Side-chain swaps in an antibody Fv modelled against 3-dehydroquinate synthase

The target is 3-dehydroquinate synthase from an unclassified Clostridium, possibly a single domain of it: MKISFIKYEKDYQIPKLLGMNIEEIKEPEEIDNKIEELKKQKYTTIVIPNELASFSQDIISKYKYDPTLNIIIIPSKDN

The starting binder is an antibody Fv: VH: EVKLEESGGGLVQPGGSMKLSCAASGFIFKYFEMDWVRQSPEKGLEWVAEINPKKKNYAIHYAESVKGRFTVSRDDSKSSVYLQMNSLRAEDTGIYYCSGYPKSYWGQGTLVTVSA VL: QVVLTQSPGIMSASPGEKVTITCSASSSVDRVYWFQQKPGTSPKLWIYSTSSLASGVPARFRGSGSGTSYSLTISRMEAEDAATYYCQQRSSGTITFGGGTKLEIK

Folding the sequences together gives this model.
């Protein structure tokens, strides 16, 4: 199991204590490419805040039934 | 099935006022920055105003050409953005689009004609 | 305010020709966006973050550049590529478009 979290710029609520890989994007339009990049790097689980997930609905739908990738959506801070 | 639909355009005299509306559906509107962009044959695409989401404190910015005359607002409960235009001038004539960022969603536009 | 100057303003290309459209910024920017617009339709995002193709955009399109100099390239012109192309930059409180490049099929 290879797990990555994707964070959006200035998000200080980081799950560092879980030992997860953490990928930062600076601009929200990068989210789709970051998901595809992580899949190519063989990550099996990608954890995304709800705000970023709202910008990647097409990609999340694409992988909804893909047994090789699990996209987990978590609450966004202050939203 | 993302949709942005502008309305409220039409003919107005110089010095007059008009309010445009943009209704959104098919995406989680409250997270998006919303922009008004207008288009004319003379100037092409021209950004008019932006209104940011709650995370960015609903920050608002205007193009210099409209500052003091136009007011942008949003209502997240109605998934809508508005543009109040006052003291209209001939150079404000054009097609007004509402647009969403970061997934560049665009409406069909509404025509505003400022003519005596 | 960052001014974006597109060149050329109008051009024609035959099917199969390589097309290059440029976008020059008056001061350095981090990235540009490209929009395609056909008559009677809204602009469509074509290239984002300088070089990333939007969904559904043919692989013959390429975006490149940095600083003040950016370009959109079509490796082999097709009839459906005839349109007006706009570059855009975004910064906090300022968004500007280039003047557009009308690309016609010959």
């Amino acid at each position: 199991m290879k797990i990555s979290f994707i964070k959006y710029e200035k998000d200080y609520q980081i799950p560092k204590l879980l030992g997860m890989n953490i990928e930062e994007i600076k601009e929200p339009e990068e989210i789709d490419n970051k998901i595809e990049e992580l899949k190519k790097q063989k990550y099996t689980t990608i954890v995304i805040p709800n705000e970023l997930a709202s910008f990647s609905q097409d990609i999340i739908s694409k992988y909804k039934y893909d047994p090789t990738l699990n996209i987990i959506i978590i609450p966004s801070k202050d939203n | 099935e993302v949709k942005l639909e502008e309305s409220g355009g039409g003919l107005v005299q110089p010095g007059g006022s008009m309010k445009l509306s943009c209704a959104a559906s098919g995406f989680i509107f409250k997270y998006f920055e919303m922009d008004w962009v207008r288009q004319s044959p003379e100037k092409g695409l021209e950004w008019v105003a932006e209104i940011n989401p709650k995370k960015k404190n609903y920050a608002i910015h205007y193009a210099e050409s409209v500052k003091g005359r136009f007011t942008v607002s949003r209502d997240d409960s109605k998934s809508s953005v508005y543009l109040q235009m006052n003291s209209l001038r001939a150079e404000d004539t054009g097609i007004y689009y509402c647009s969403g960022y970061p997934k560049s969603y665009w409406g069909q536009g509404t025509l505003v004609t400022v003519s005596a | 305010q960052v001014v974006l100057t597109q060149s050329p303003g109008i051009m024609s290309a035959s099917p199969g020709e390589k097309v290059t459209i440029t976008c020059s910024a008056s001061s350095s920017v981090d990235r540009v966006y490209w929009f395609q617009q056909k008559p009677g339709t809204s602009p469509k995002l074509w290239i984002y973050s300088t070089s990333s193709l939007a969904s559904g955009v043919p692989a013959r399109f390429r975006g490149s550049g940095s600083g003040t100099s950016y370009s959109l390239t079509i490796s082999r012109m097709e009839a459906e590529d005839a349109a007006t192309y706009y570059c855009q930059q975004r910064s906090s409180g300022t968004i500007t478009f280039g003047g557009g490049t009308k690309l016609e099929i010959k």

Binder residues carry H: (heavy chain) or L: (light chain), and target residues have no prefix. Numbering runs sequentially along each chain and follows no antibody scheme. Every structure and binding outcome here comes from computation, not experiment.

The site is largely helical and has two parts. An acidic stretch runs from the loop residue Glu27 through the helical Pro28, Glu29, Glu30, Asp32 and Asn33; the starting Fv meets it with CDR-H3 and the light chain. A second helical patch, comprising Asn50, Glu51, Ser54, Phe55 and Gln57, mainly faces the heavy-chain loops. Each candidate makes one swap in the parent, meaning the best design so far, and is compared with it.

Candidate 1. H:P102N replaces a CDR-H3 proline that rests against Pro28, Glu29 and Phe55, spanning both parts of the site. The substitution is predicted to reduce affinity sharply. No reliable bound arrangement emerges, so the new contacts are unknown. Asparagine is polar and frees a backbone that proline constrains, which may cost both nonpolar fit and loop shape.

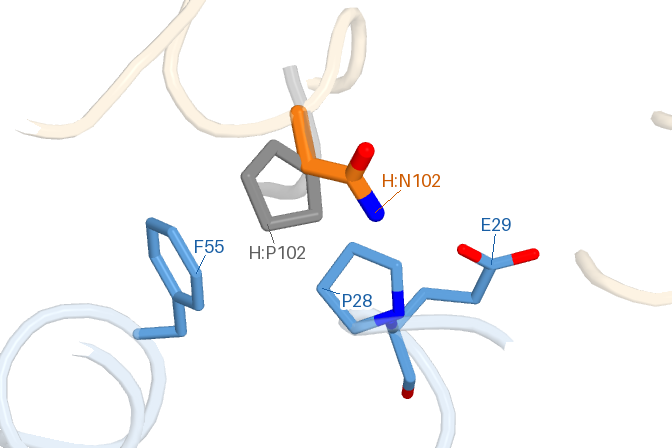
H:P102N overlaid on the parent's pose near Pro28, Glu29 and Phe55, with the old side chain gray, the new one orange and target residues blue, as in all close-ups. In every panel, a dashed line is a polar contact in that particular model; a bond that most other predictions lack is treated as absent in the text.

Candidate 2. H:Pro102 stays, and L:R31Y alters a CDR-L1 arginine that lies against Glu27 and forms a salt bridge with it. The computed affinity trails the parent's by a wide margin. The Fv cannot be placed with confidence. Tyrosine offers bulk and a hydroxyl but no charge, suggesting that ion pairing matters at this edge of the acidic stretch.

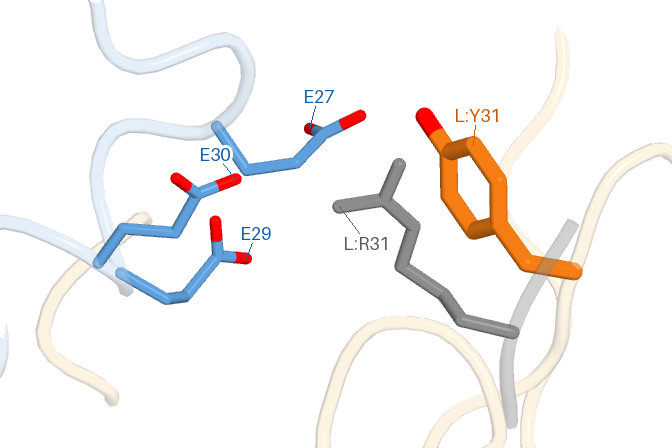
L:R31Y with Glu27, Glu29 and Glu30.

Candidate 3. H:I28Y exchanges a CDR-H1 isoleucine that touches Ser54. In this mutant, predicted target binding is roughly preserved, and the parent is retained. The tyrosine touches the same serine and finds no further partner. The position seems to have room for a ring without making use of it.

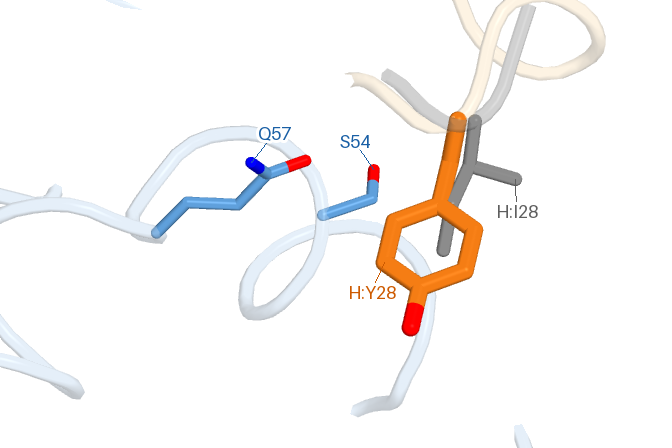
H:I28Y with Ser54 and Gln57.

Candidate 4. H:P102R puts arginine in place of the proline that contacts Pro28, Glu29 and Phe55. The variant's affinity is estimated to be far lower than the parent's. Its position on the target is uncertain. Although a positive charge might suit Glu29, a long, flexible side chain probably cannot reproduce the compact fit of proline between Pro28 and Phe55.

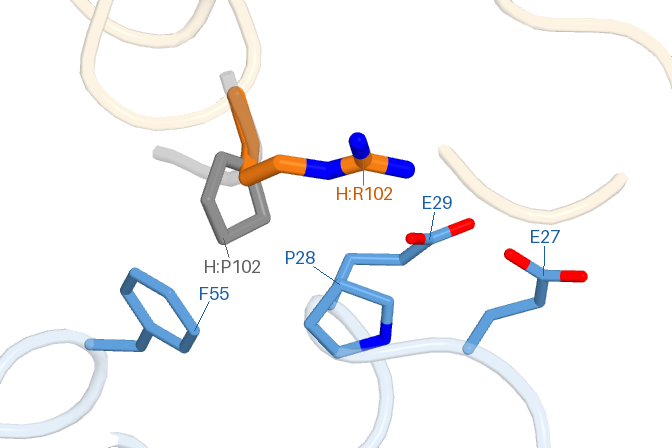
H:P102R overlaid on the parent's pose, with Glu27, Pro28, Glu29 and Phe55.

Candidate 5. H:F32V shortens a CDR-H1 phenylalanine that leans on Phe55. The modelled association with the target is weaker than in the parent. Valine still reaches Phe55, but H:Tyr31 loses touch with that ring. New contacts appear, with H:Phe27 meeting Gln57 and H:Tyr105 hydrogen bonding to the backbone of Ser54 and Gln57. These apparently fail to make up for thinner nonpolar cover around Phe55.

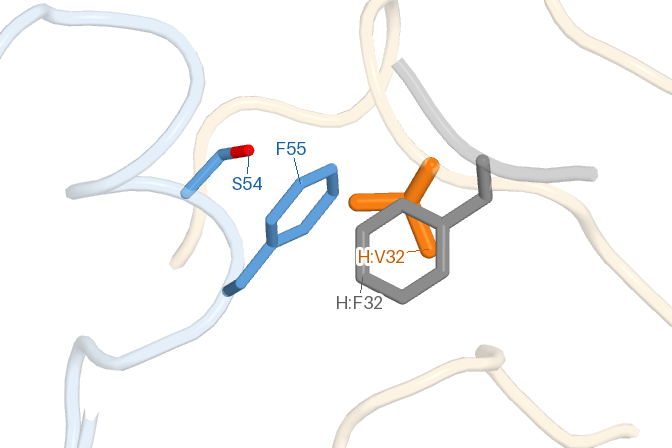
H:F32V with Ser54 and Phe55.

Candidate 6. H:P102E introduces an acid where proline meets Pro28, Glu29 and Phe55. By prediction, the swap seems to hurt binding severely, and no dependable complex results. Repulsion from Glu29 may contribute. However, neutral, positive and negative replacements all fare badly, so loss of the proline's shape and rigidity is the likelier common cause.

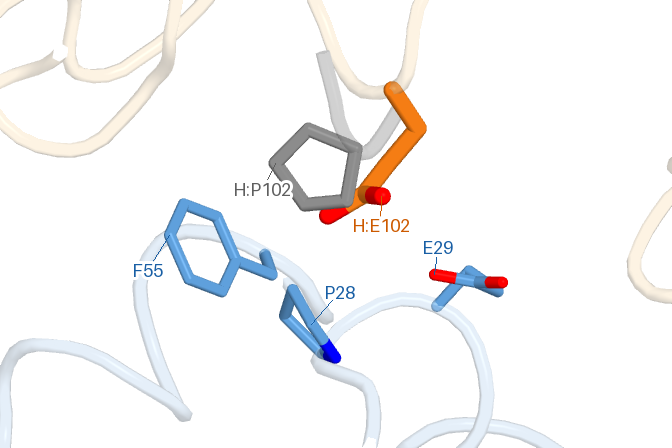
H:P102E overlaid on the parent's pose, with Pro28, Glu29 and Phe55.

Candidate 7. H:Y31E replaces a CDR-H1 tyrosine that hydrogen bonds to Asn50 and lies across Asn50, Glu51, Ser54 and Phe55. The substitution greatly reduces predicted affinity. The binding geometry is left unresolved. Glutamate removes a broad aromatic surface and a hydrogen-bond donor, and it would probably bring a negative charge close to Glu51.

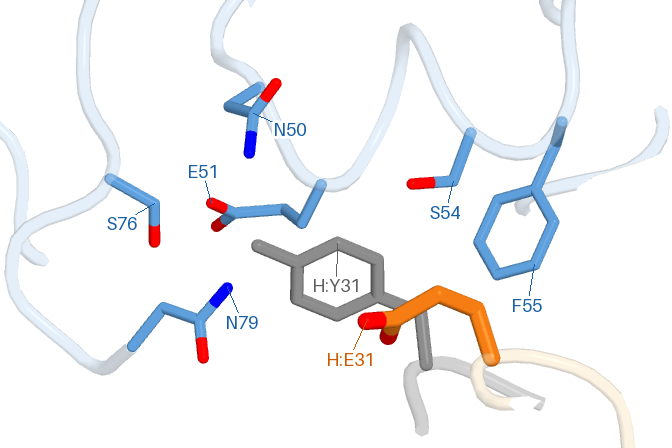
H:Y31E with Asn50, Glu51, Ser54 and Phe55.

Candidate 8. H:F27S changes a CDR-H1 phenylalanine that only grazes Gln57. The expected affinity falls below the parent's. Serine makes no lasting contact with the target, and the hydrogen bond from H:Tyr31 to Asn50 disappears. Since the old side chain hardly meets the target, the effect is probably indirect: its ring may support the conformation of CDR-H1.

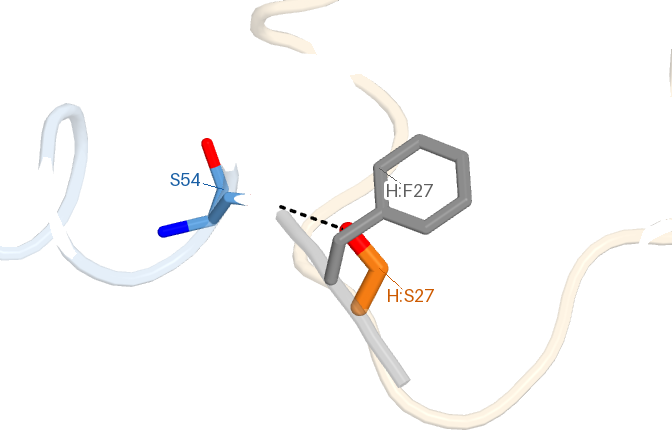
H:F27S near Ser54, with the parent overlaid on the candidate's pose.

Candidate 9. H:Y31T places a small hydroxyl-bearing residue where tyrosine engages Asn50, Glu51, Ser54 and Phe55. Computed target binding is diminished in this mutant. Threonine hydrogen bonds to Ser54 and touches Ser54 and Phe55, while H:Ile28 gains contact with Gln57. Asn50 and Glu51 drop out of this residue's contacts, so threonine seems too short to do all of tyrosine's work.

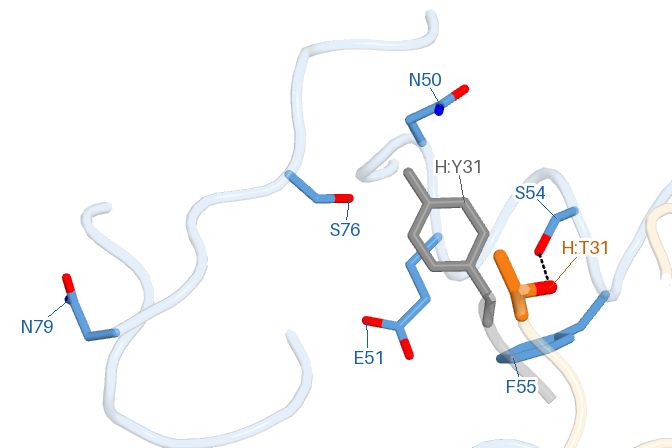
H:Y31T with Asn50, Glu51, Ser54 and Phe55.

Candidate 10. H:F32M substitutes methionine for the phenylalanine resting on Phe55. The variant's affinity is estimated to be close to that of the parent, which stays in place. Methionine keeps the Phe55 contact. Elsewhere, H:Phe27 meets Gln57, H:Lys103 forms a salt bridge with Asp58 and L:Tyr48 touches Glu30, while H:Tyr31 loses its Asn50 hydrogen bond and its Ser54 contact. Set beside valine, this suggests that nonpolar reach matters more than aromaticity, although the other shifts may simply offset one another.

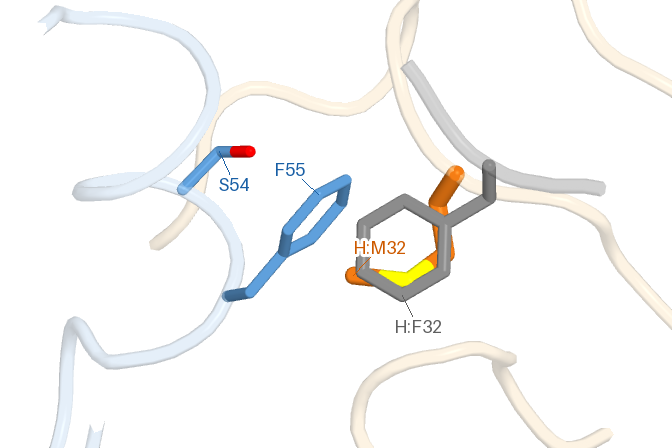
H:F32M with Ser54 and Phe55.

Candidate 11. H:K103E reverses the charge of a CDR-H3 lysine that forms a salt bridge with Asp32 and lies along Phe55. The modelled interaction is much weaker than the parent's, with no convincing placement of the Fv. An attraction to Asp32 presumably becomes a repulsion, and the shorter glutamate has less hydrocarbon to offer Phe55.

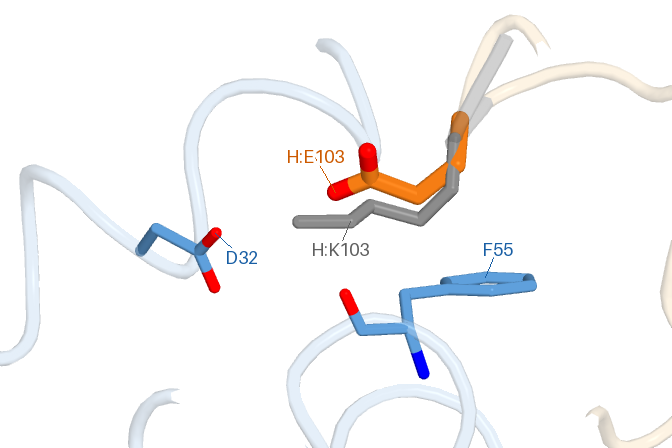
H:K103E overlaid on the parent's pose, with Asp32 and Phe55.

Candidate 12. H:F32G removes the side chain that contacts Phe55 altogether. The swap appears in the calculations to hurt binding badly. Glycine holds no consistent contact with the target and may also loosen the loop. The order at this position, with methionine near phenylalanine, valine below and glycine far below, fits a need for substantial nonpolar bulk beside Phe55.

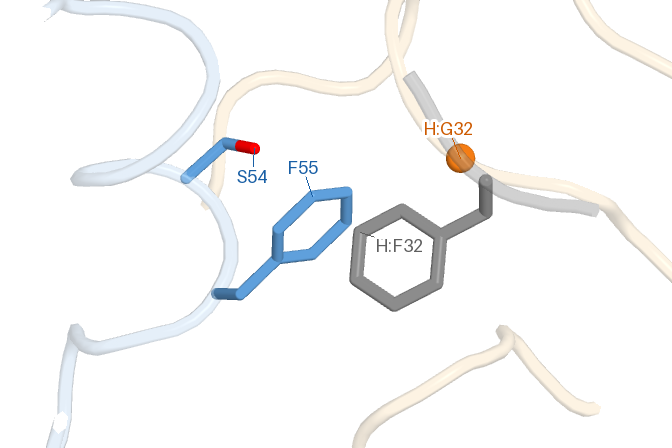
H:F32G with Ser54 and Phe55.

Candidate 13. H:Y31L puts leucine in place of the tyrosine that hydrogen bonds to Asn50 and covers Glu51, Ser54 and Phe55. The substitution is predicted to lower affinity greatly. No trustworthy bound structure is obtained. The leucine side chain cannot hydrogen bond, and it fares worse than the smaller threonine, so hydrophobic bulk alone seems insufficient on this mostly polar patch.

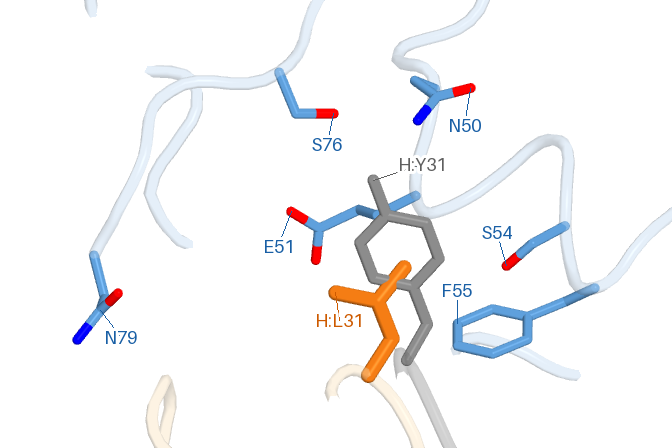
H:Y31L with Asn50, Glu51, Ser54 and Phe55.

Candidate 14. H:K55I replaces a CDR-H2 lysine that forms a salt bridge with Glu51. The computed affinity trails that of the parent. Isoleucine still touches Glu51 but cannot pair with its charge. Placing hydrocarbon beside a carboxylate is likely a poor exchange for the ionic interaction.

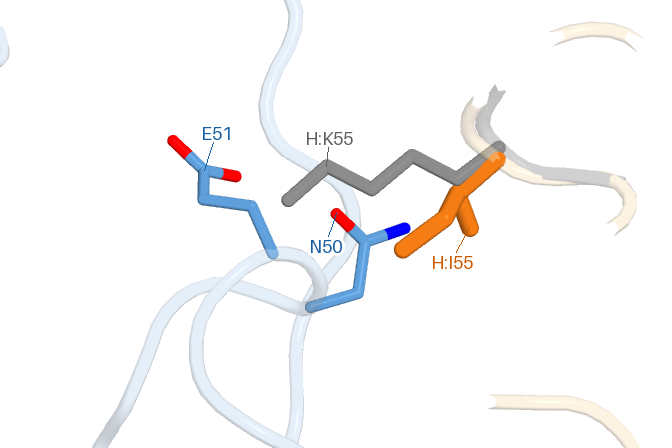
H:K55I near Asn50 and Glu51, with the parent overlaid on the candidate's pose.

Candidate 15. H:Y31R brings arginine to the position where tyrosine spans Asn50, Glu51, Ser54 and Phe55. Predicted binding is diminished in this mutant. Arginine hydrogen bonds to the Asn50 backbone and touches Glu51, Ser54 and Phe55, without forming a salt bridge. Like threonine, it can donate a hydrogen bond and loses less than leucine or glutamate. Tyrosine probably does best because it combines a donor with a rigid, flat surface.

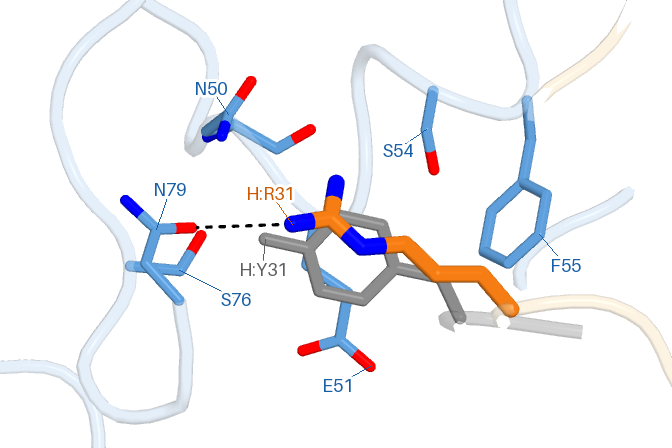
H:Y31R with Asn50, Glu51, Ser54 and Phe55.

Candidate 16. L:Y33R changes a CDR-L1 tyrosine that sits against Glu29 and hydrogen bonds to it. The variant's affinity is estimated to be higher than the parent's, and it becomes the new parent. Arginine forms a salt bridge with Glu29, while H:Tyr101 gives up its hydrogen bond to that residue. A charged partner appears to serve this carboxylate better than the neutral hydroxyls it displaces.

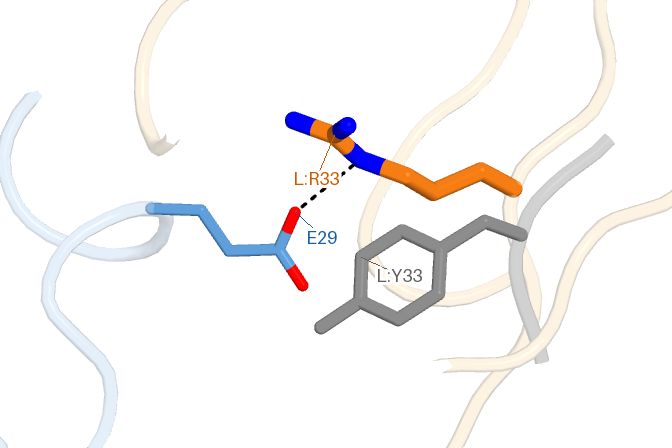
L:Y33R with Glu29.

Candidate 17. H:Y101M, made with L:Arg33 in place, replaces a CDR-H3 tyrosine that now rests against Pro28 and Glu29. The modelled association is far weaker than in the parent. Methionine keeps no stable target contact, and the Fv shifts. H:Lys55 gains a salt bridge with Asp78, but L:Arg31 no longer lies snugly against Glu27, and L:Ser52 loses its hydrogen bond to Asn33. Even without its Glu29 hydrogen bond, the tyrosine seems to help seat the binder through its ring.

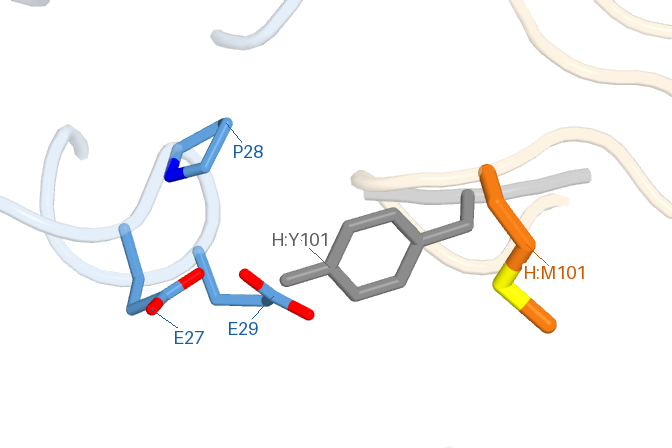
H:Y101M with Glu27, Pro28 and Glu29.

Candidate 18. H:K55R exchanges the CDR-H2 lysine, which in the current parent contacts Glu9 and Glu51 and forms salt bridges with both. The swap is predicted to help binding and is carried forward. Arginine keeps the Glu51 contact and salt bridge, pairs with the loop residue Asp11 instead of Glu9, and lies against the strand residue Tyr8. Its broad, planar guanidinium group may suit a spot where acids flank an aromatic ring. Together with the isoleucine result, this points to a preference for positive charge.

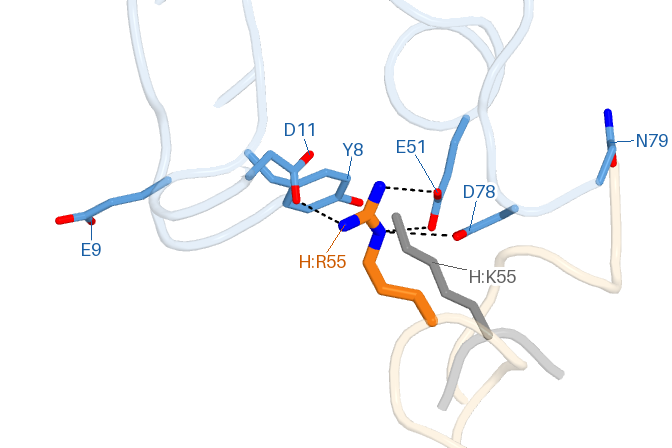
H:K55R with Tyr8, Glu9, Asp11 and Glu51.

The best design overall combines L:Y33R and H:K55R. It is predicted to bind better than the starting Fv, and its modelled interface is of moderate confidence.

The final sequence is: VH: EVKLEESGGGLVQPGGSMKLSCAASGFIFKYFEMDWVRQSPEKGLEWVAEINPKRKNYAIHYAESVKGRFTVSRDDSKSSVYLQMNSLRAEDTGIYYCSGYPKSYWGQGTLVTVSA VL: QVVLTQSPGIMSASPGEKVTITCSASSSVDRVRWFQQKPGTSPKLWIYSTSSLASGVPARFRGSGSGTSYSLTISRMEAEDAATYYCQQRSSGTITFGGGTKLEIK

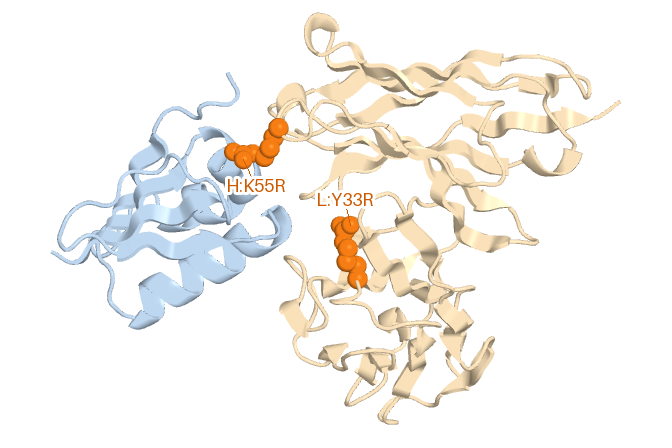
The whole final complex, with the target pale blue, the binder pale orange and the side chains that differ from the start shown as orange spheres.

For this target, the predictions favor positive side chains facing the acids: L:Arg31 at Glu27, L:Arg33 at Glu29, H:Lys103 at Asp32, and H:Arg55 at Asp11 and Glu51. Both retained swaps install arginine where it forms a salt bridge. Positive charge is not favored everywhere, since arginine lowers predicted affinity at H:31 and H:102, where shape appears to count for more.

Around Pro28 and Phe55, the predictions favor rings and nonpolar fit: tyrosine at H:101, proline at H:102, and a large nonpolar residue, phenylalanine or methionine, at H:32. H:31 is best served by tyrosine, which covers the second helical patch and hydrogen bonds to Asn50. H:Phe27 seems worth keeping for loop support, whereas H:28 accepts either isoleucine or tyrosine. L:Tyr48 and L:Ser52 add hydrogen bonds to Asn33 in the final model, and L:Ser49 to Glu30, although these positions are untested.

The changes to avoid, on these predictions, are placing acids near the target's carboxylates, removing the charge from a salt-bridging residue, shrinking the side chains around Phe55, and replacing H:Tyr101 or H:Pro102 with flexible residues.